The target is a JAB domain-containing protein, or possibly one domain of it.

Target sequence (its residues carry no prefix): MFQIEGKVEASLIMLMKDALPNEVGGIIVREREVHVLHNHSEHPHDEFLFYLSELKTAVLHYQVPLDRINEDVILWHTHPAGLIGPSRKDMQNRTPLKHHLVLTHVDGNLVPTWY

Starting antibody Fv (heavy chain H: and light chain L:, each numbered sequentially): VH: EVQLVESGGGLIQPGGSLRLSCVVSGFTSDLYTDSWIRQAPGKGLEWVSVIENAGSTDYADSVKGRFTISRDSSQNTLYLQMNSLRAEDTAVYYCARIDLFQIAWGQGTLVTVSS VL: DIQMTQSPSPLSASVGDRVTITCQASQDVSRLLNWYQQKPGKAPKLLIHDASNLAAGVPSRFSGSGSGTDFTFTISSLQPEDIATYYCQQEYKPPFTFGGGTKVEIK

Backbone model:
Amino acid sequence: MFQIEGKVEASLIMLMKDALPNEVGGIIVREREVHVLHNHSEHPHDEFLFYLSELKTAVLHYQVPLDRINEDVILWHTHPAGLIGPSRKDMQNRTPLKHHLVLTHVDGNLVPTWY
Amino acid sequence: EVQLVESGGGLIQPGGSLRLSCVVSGFTSDLYTDSWIRQAPGKGLEWVSVIENAGSTDYADSVKGRFTISRDSSQNTLYLQMNSLRAEDTAVYYCARIDLFQIAWGQGTLVTVSS
Amino acid sequence: DIQMTQSPSPLSASVGDRVTITCQASQDVSRLLNWYQQKPGKAPKLLIHDASNLAAGVPSRFSGSGSGTDFTFTISSLQPEDIATYYCQQEYKPPFTFGGGTKVEIK
């Protein structure tokens, strides 16, 4: 199981704090590269929604082959208001990607939940 | 297996209206983009409209203001409301659903606009 | 709108020939360019996505290359079942425009 640590963790904490009070999200590629996707939600305080075209552009930028996406790509977003785990909306919006990660802000730290 | 089935095509007078439906089955992802594409007899493919995963819509200039793309609350039925129809709207209309891994097309429904 | 220009159209070739179709975008579309095959009376079939990625179940004689504005689709050895019309399509931004199509025929 991939552990959120080091430079990846520092980047995710910085990104979460910079986006407050909004959710921010994106992908982590090969457990190393953190990439932000724009949140296109009309309700960004408690919802993260992205465009498929922007995800495809990111996957191409990191040169991830289609048959490697489930091995190499983690879809992540934040819960800055402290909800641990995926919301009902998150479960409804779950994608065909293998790895979904929600990162809950608790006292300046991130609590990861895989779903 | 993913299936898209269009219906609602037919013969209509210029200035008339039709609503096309596209029923999607076998699709399990919540991350997708839906489009209508048309093909006039003996002509090439023309993109008509898109509805993105976040619900935003866009249209080809030739149909803007006359056509409206939408989905039902279940998101398994895609619609194209066509108003103020013209002879140049005569075409086979295809629906397509696009996710990260595949693009699925329907078999088409014919709309004929003729006096 | 991004204009997509295909050439040649039409194209005649013999079985076994290498066939090359080009697609030029009026502005940069990165690698978000698809190639479709369409046979009469059928819906289009995706062959190549994102410039160069072969779709599942598509024979390896089909390939694509390019980025930005200039794209190439190749059939390395034309087979009788490859007679169809081929379309490029950009998916960079709406409207997601198609090329005019290239009808490939046997001499």

Every structure and binding outcome here comes from computation, not from experiment.

Under L:His49→Arg, the interface with the target is predicted to become neither stronger nor weaker. This framework histidine only grazes target Leu66, so there is little to lose. The arginine cannot be placed reliably, which leaves its contacts unknown. The starting antibody remains the working design.

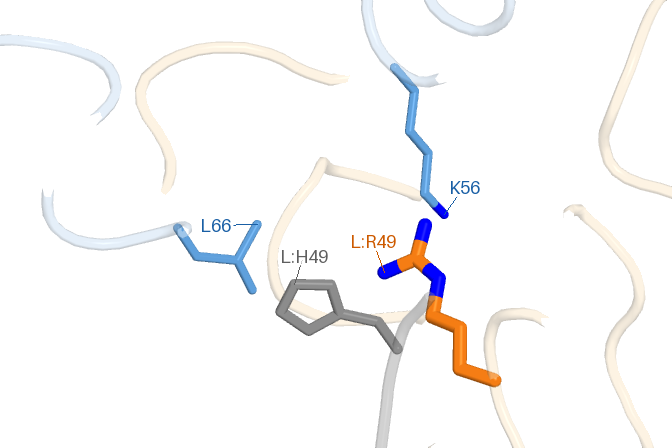
L:His49→Arg near target Lys56 and Leu66, with the old side chain gray, the new one orange and target residues blue. These views use one predicted model apiece and draw its polar contacts as dashes; a bond that most other predictions lack is treated as absent in the text.

In the H:Asn53→Glu mutant, predicted recognition of the target is poorer. The asparagine, in CDR-H2, hydrogen-bonds to the backbone of target Phe50 and Leu52. An amide can both donate and accept hydrogen bonds, whereas glutamate is longer, charged and normally only an acceptor. That mismatch is a plausible cause, although the mutant's pose is too uncertain to confirm it. The asparagine stays.

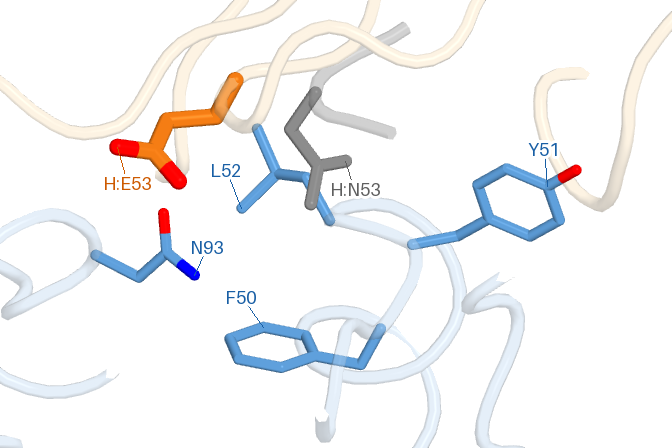
H:Asn53→Glu with target Phe50, Tyr51, Leu52 and Asn93.

The H:Asp30→Glu mutant's computed affinity probably stays level with the working design. In CDR-H1, the aspartate rests against target Asn93. Glutamate carries the same charge one carbon farther out and merely brushes Met91, Gln92, Arg94 and Pro96. Extra reach alone seems to buy nothing, and the substitution is dropped.

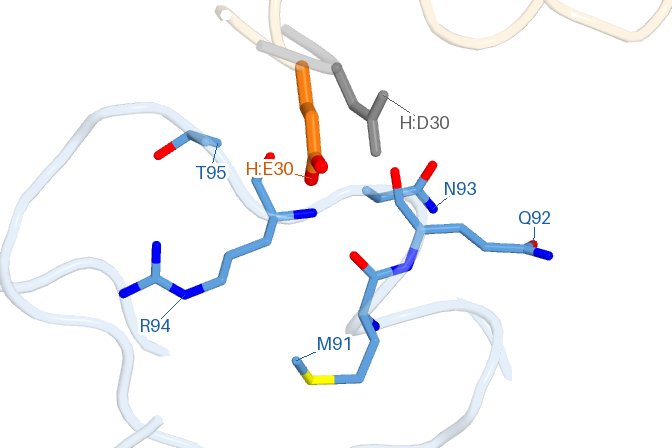
H:Asp30→Glu beside the target stretch from Met91 to Thr95.

The H:Ser29→Asn mutant's modelled binding parallels that of the working design. Both side chains lie against target Pro96 from CDR-H1. A proline ring offers a nonpolar surface and no backbone NH, so exchanging one small polar group for another may make little difference. Serine is retained.

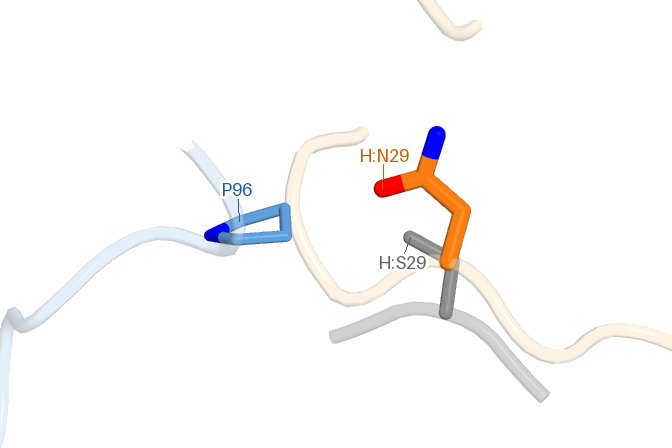
H:Ser29→Asn at target Pro96, with the old binder laid onto the new pose.

The H:Leu100→Asp mutant is expected to show weaker binding than the working design. This CDR-H3 leucine nestles among target Leu52, Leu55, Ile69 and Leu97, a wholly aliphatic patch. No dependable pose emerges for aspartate, but a carboxylate here would presumably have to shed water with no polar side chain to compensate. The leucine stays.

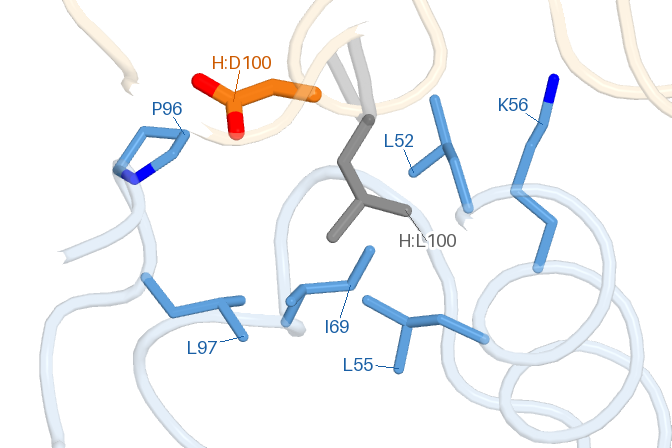
H:Leu100→Asp, laid onto the earlier design's pose, among target Leu52, Leu55, Lys56, Ile69, Pro96 and Leu97.

Under H:Asp30→Asn, the predicted interface becomes stronger. Where aspartate simply leans on target Asn93, asparagine hydrogen-bonds to the backbone of Arg94, while H:Phe101 loses its contact with Ile69. Compare the earlier glutamate, which keeps the charge and brings no gain. Asparagine keeps the size, removes the charge and adds a hydrogen-bond donor, which likely suits exposed backbone better. This mutant becomes the working design.

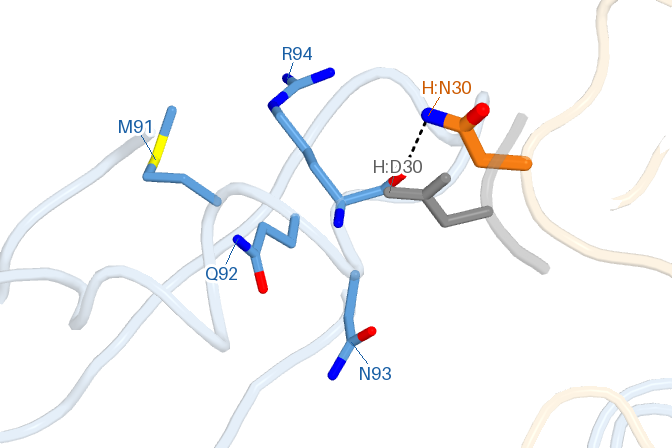
H:Asp30→Asn with target Met91, Gln92, Asn93 and Arg94.

In the L:Arg31→Gly mutant, modelled recognition of the target is better. The CDR-L1 arginine hydrogen-bonds to the backbone of target Leu60, a residue that glycine scarcely reaches. Elsewhere, a backbone hydrogen bond appears between H:Asp99 and target Lys56. The local contacts do not explain the gain, though removing a long, charged side chain may let the loops settle more comfortably. Glycine joins H:Asn30 in the working design.

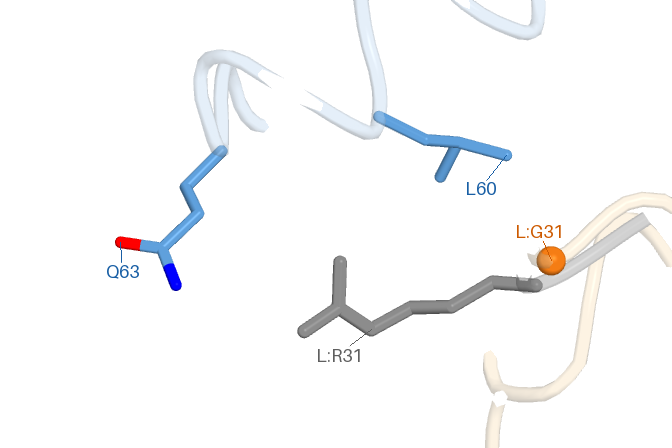
L:Arg31→Gly near target Leu60 and Gln63.

The L:Glu91→Tyr mutant's predicted affinity probably matches that of the working design. This CDR-L3 glutamate forms a salt bridge with target Lys56 in the starting model, but by now only skims Ser53. Tyrosine lies along Lys56 and hydrogen-bonds to it. New contacts also join H:Asn30 to Asn93, H:Ile98 to Leu52 and H:Leu100 to Leu97. A richer set of contacts need not mean a better design, and glutamate is retained.

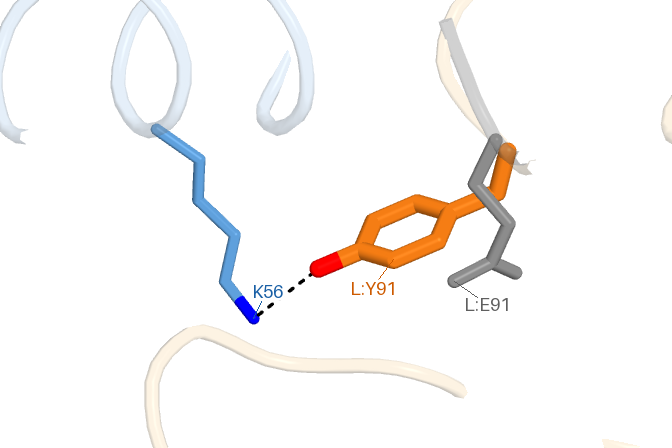
L:Glu91→Tyr beside target Lys56.

The H:Ala54→Leu mutant's computed binding far outperforms that of the working design. From CDR-H2, alanine reaches only target Leu49, whereas leucine spreads across His40, Leu49, Phe50 and Tyr51. Its neighbor H:Asn53 gains contact with Tyr51 and a hydrogen bond to the Leu52 backbone. Farther off, H:Leu100 trades Leu52 for Leu97, and the H:Asp99 bond to Lys56 disappears.

The likely lesson is that alanine leaves a largely hydrophobic loop surface underused. A bigger nonpolar side chain covers it and may also steady the hydrogen bonds next door. The substitution enters the working design.

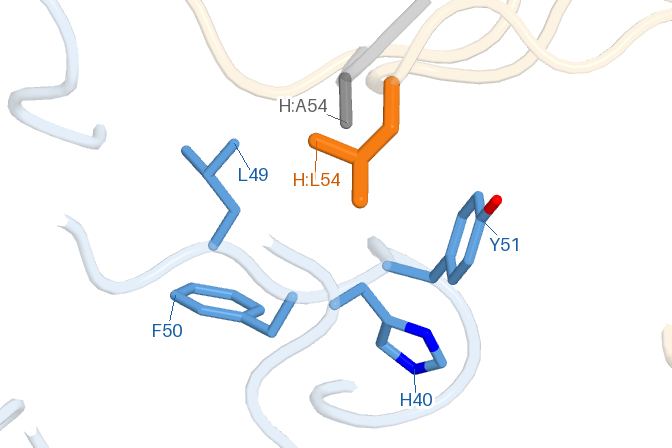
H:Ala54→Leu with target His40, Leu49, Phe50 and Tyr51.

The L:Phe96→Tyr mutant is expected to bind on par with the working design. Neither ring keeps a lasting contact with the target from this CDR-L3 position, so the added hydroxyl has no evident partner there. Elsewhere, L:Asn53 gains a hydrogen bond to the backbone of target Leu66, and H:Ser56 leaves Tyr51. The substitution is not adopted.

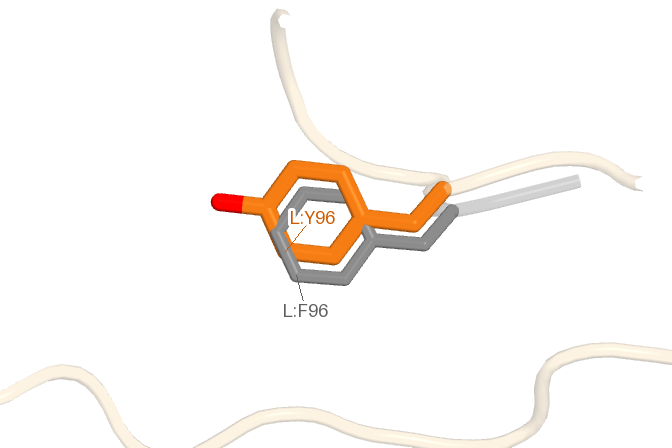
L:Phe96→Tyr, with no target residue close enough to be drawn.

Under H:Leu31→Arg, the interface is predicted to become much weaker. The CDR-H1 leucine sits against target Phe50, Leu52 and Thr95. Arginine still meets Phe50 and Thr95, reaches Asn93, and even hydrogen-bonds to the backbone of Phe50 and Asn93. However, it gives up Leu52, and H:Asn30 loses its bond to Arg94. The new polar contacts apparently cannot repay the cost of putting a charge into a hydrophobic site. The leucine stays.

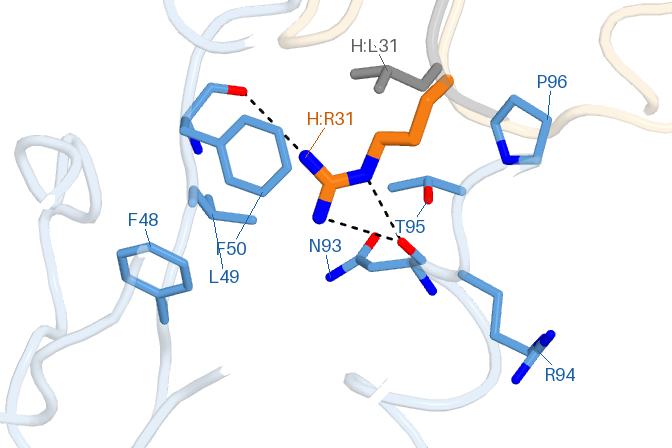
H:Leu31→Arg with target residues including Phe50, Asn93, Arg94 and Thr95.

In the H:Leu54→Arg mutant, computed recognition is far poorer. Arginine touches only target Leu49, abandoning His40, Phe50 and Tyr51. H:Asn53 also loses Tyr51 and its hydrogen bonds to the Phe50 and Leu52 backbone. The H:Asp99 bond to Lys56 and the H:Leu100 contact with Leu52 return, but do not rescue the mutant. Taken together, alanine, leucine and arginine suggest that this position rewards nonpolar bulk rather than size alone. Leucine is kept.

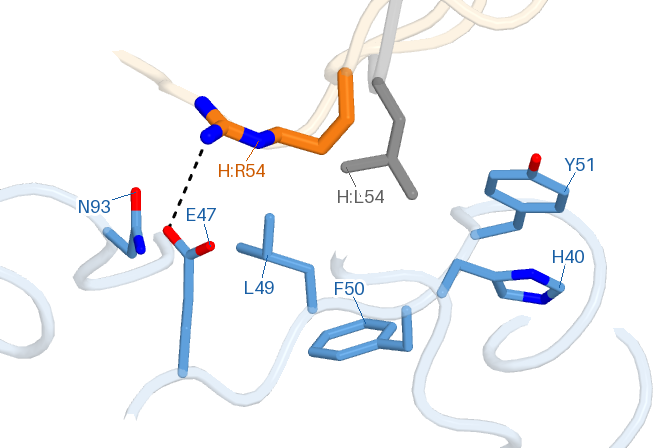
H:Leu54→Arg with target residues including His40, Leu49, Phe50 and Tyr51.

The H:Thr33→Ile mutant's modelled affinity probably stays level with the working design. In CDR-H1, isoleucine turns threonine's glancing contact with target Leu52 into proper packing. Meanwhile, H:Ser56 loses Tyr51, and the salt bridge from L:Glu91 to Lys56, present again in the working design, breaks. The local gain may be offset by these losses. Threonine remains.

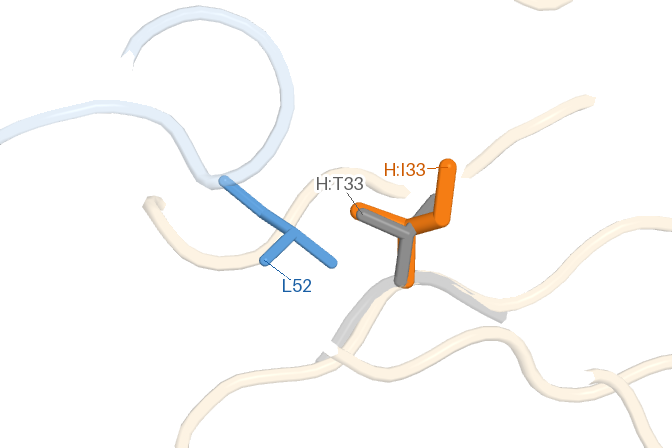
H:Thr33→Ile beside target Leu52.

The L:His49→Tyr mutant's predicted binding parallels that of the working design. The histidine now lies just within reach of target Lys56, while tyrosine sets its ring against Leu66. Since arginine also makes little difference here, this framework position seems peripheral and tolerant. Histidine is retained.

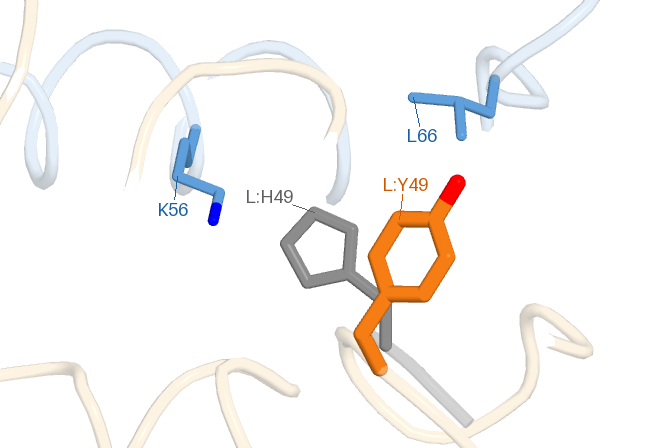
L:His49→Tyr near target Lys56 and Leu66.

The H:Ser56→Asn mutant is expected to bind about as well as the working design. Serine and asparagine both rest on target Tyr51 from CDR-H2, so the larger amide finds no new partner. The H:Asp99 backbone bond to Lys56 reappears without benefit, which suggests that it decides little by itself. Serine stays.

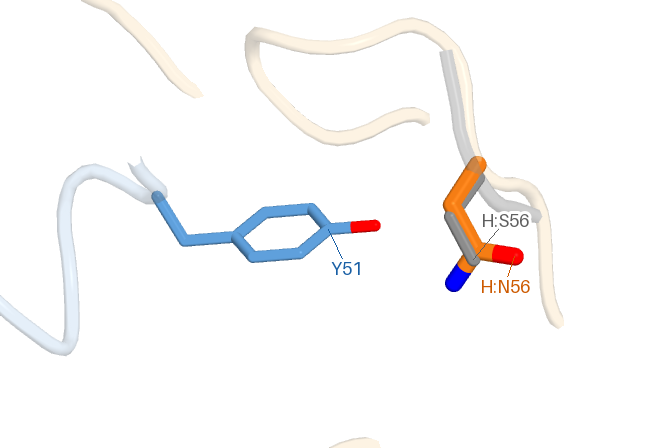
H:Ser56→Asn against target Tyr51.

Under H:Ser56→Gln, the modelled interface becomes neither stronger nor weaker. Glutamine keeps the same contact with target Tyr51, so this position seems to accept neutral polar side chains of different lengths. H:Asn30 loses its hydrogen bond to Arg94 at no clear cost, a warning against crediting that bond alone for asparagine's earlier gain. The substitution is not carried forward.

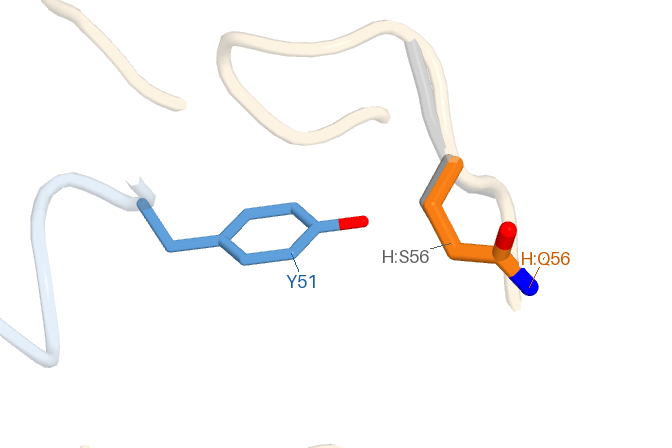
H:Ser56→Gln against target Tyr51.

The best design overall is H:Asp30→Asn/H:Ala54→Leu/L:Arg31→Gly. It is predicted to bind far better than the starting antibody, and its interface is modelled with confidence.

Final sequence: VH: EVQLVESGGGLIQPGGSLRLSCVVSGFTSNLYTDSWIRQAPGKGLEWVSVIENLGSTDYADSVKGRFTISRDSSQNTLYLQMNSLRAEDTAVYYCARIDLFQIAWGQGTLVTVSS VL: DIQMTQSPSPLSASVGDRVTITCQASQDVSGLLNWYQQKPGKAPKLLIHDASNLAAGVPSRFSGSGSGTDFTFTISSLQPEDIATYYCQQEYKPPFTFGGGTKVEIK

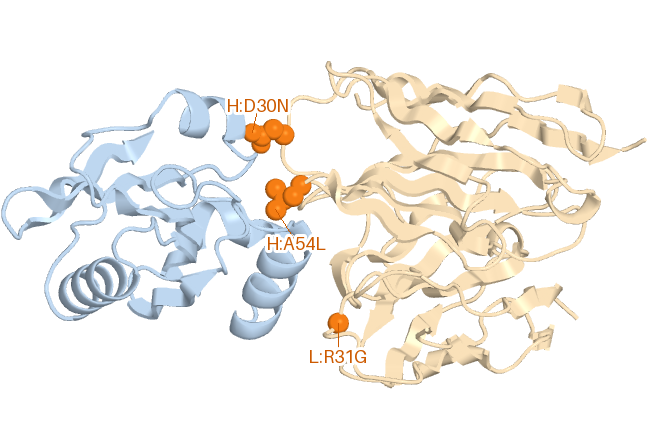
The whole final complex, with the target pale blue, the binder pale orange and the side chains that differ from the start as orange spheres.

For this target, the predictions favor a hydrophobic core supported by neutral hydrogen bonds to backbone. Leucines carry that core: H:Leu54 on target His40, Leu49, Phe50 and Tyr51, H:Leu31 on Phe50, Leu52 and Thr95, and H:Leu100 on Leu55, Ile69 and Leu97. H:Phe101 extends it over Leu66, Ile69 and Pro96, although that position is untested. Short amides suit the exposed backbone, with H:Asn53 bonding to Phe50 and Leu52, and H:Asn30 to Gln92 and Arg94.

On the light chain, the models prefer glycine to arginine at L:31. Target Lys56 is met by the untested L:Leu32 and L:Asp50, and by L:Glu91, where tyrosine serves about as well. The substitutions tried at H:29, H:33, H:56, L:49 and L:96 make little predicted difference. What the predictions disfavor most clearly is charge in the core or its bordering amides: arginine at H:31 or H:54, aspartate at H:100 and glutamate at H:53.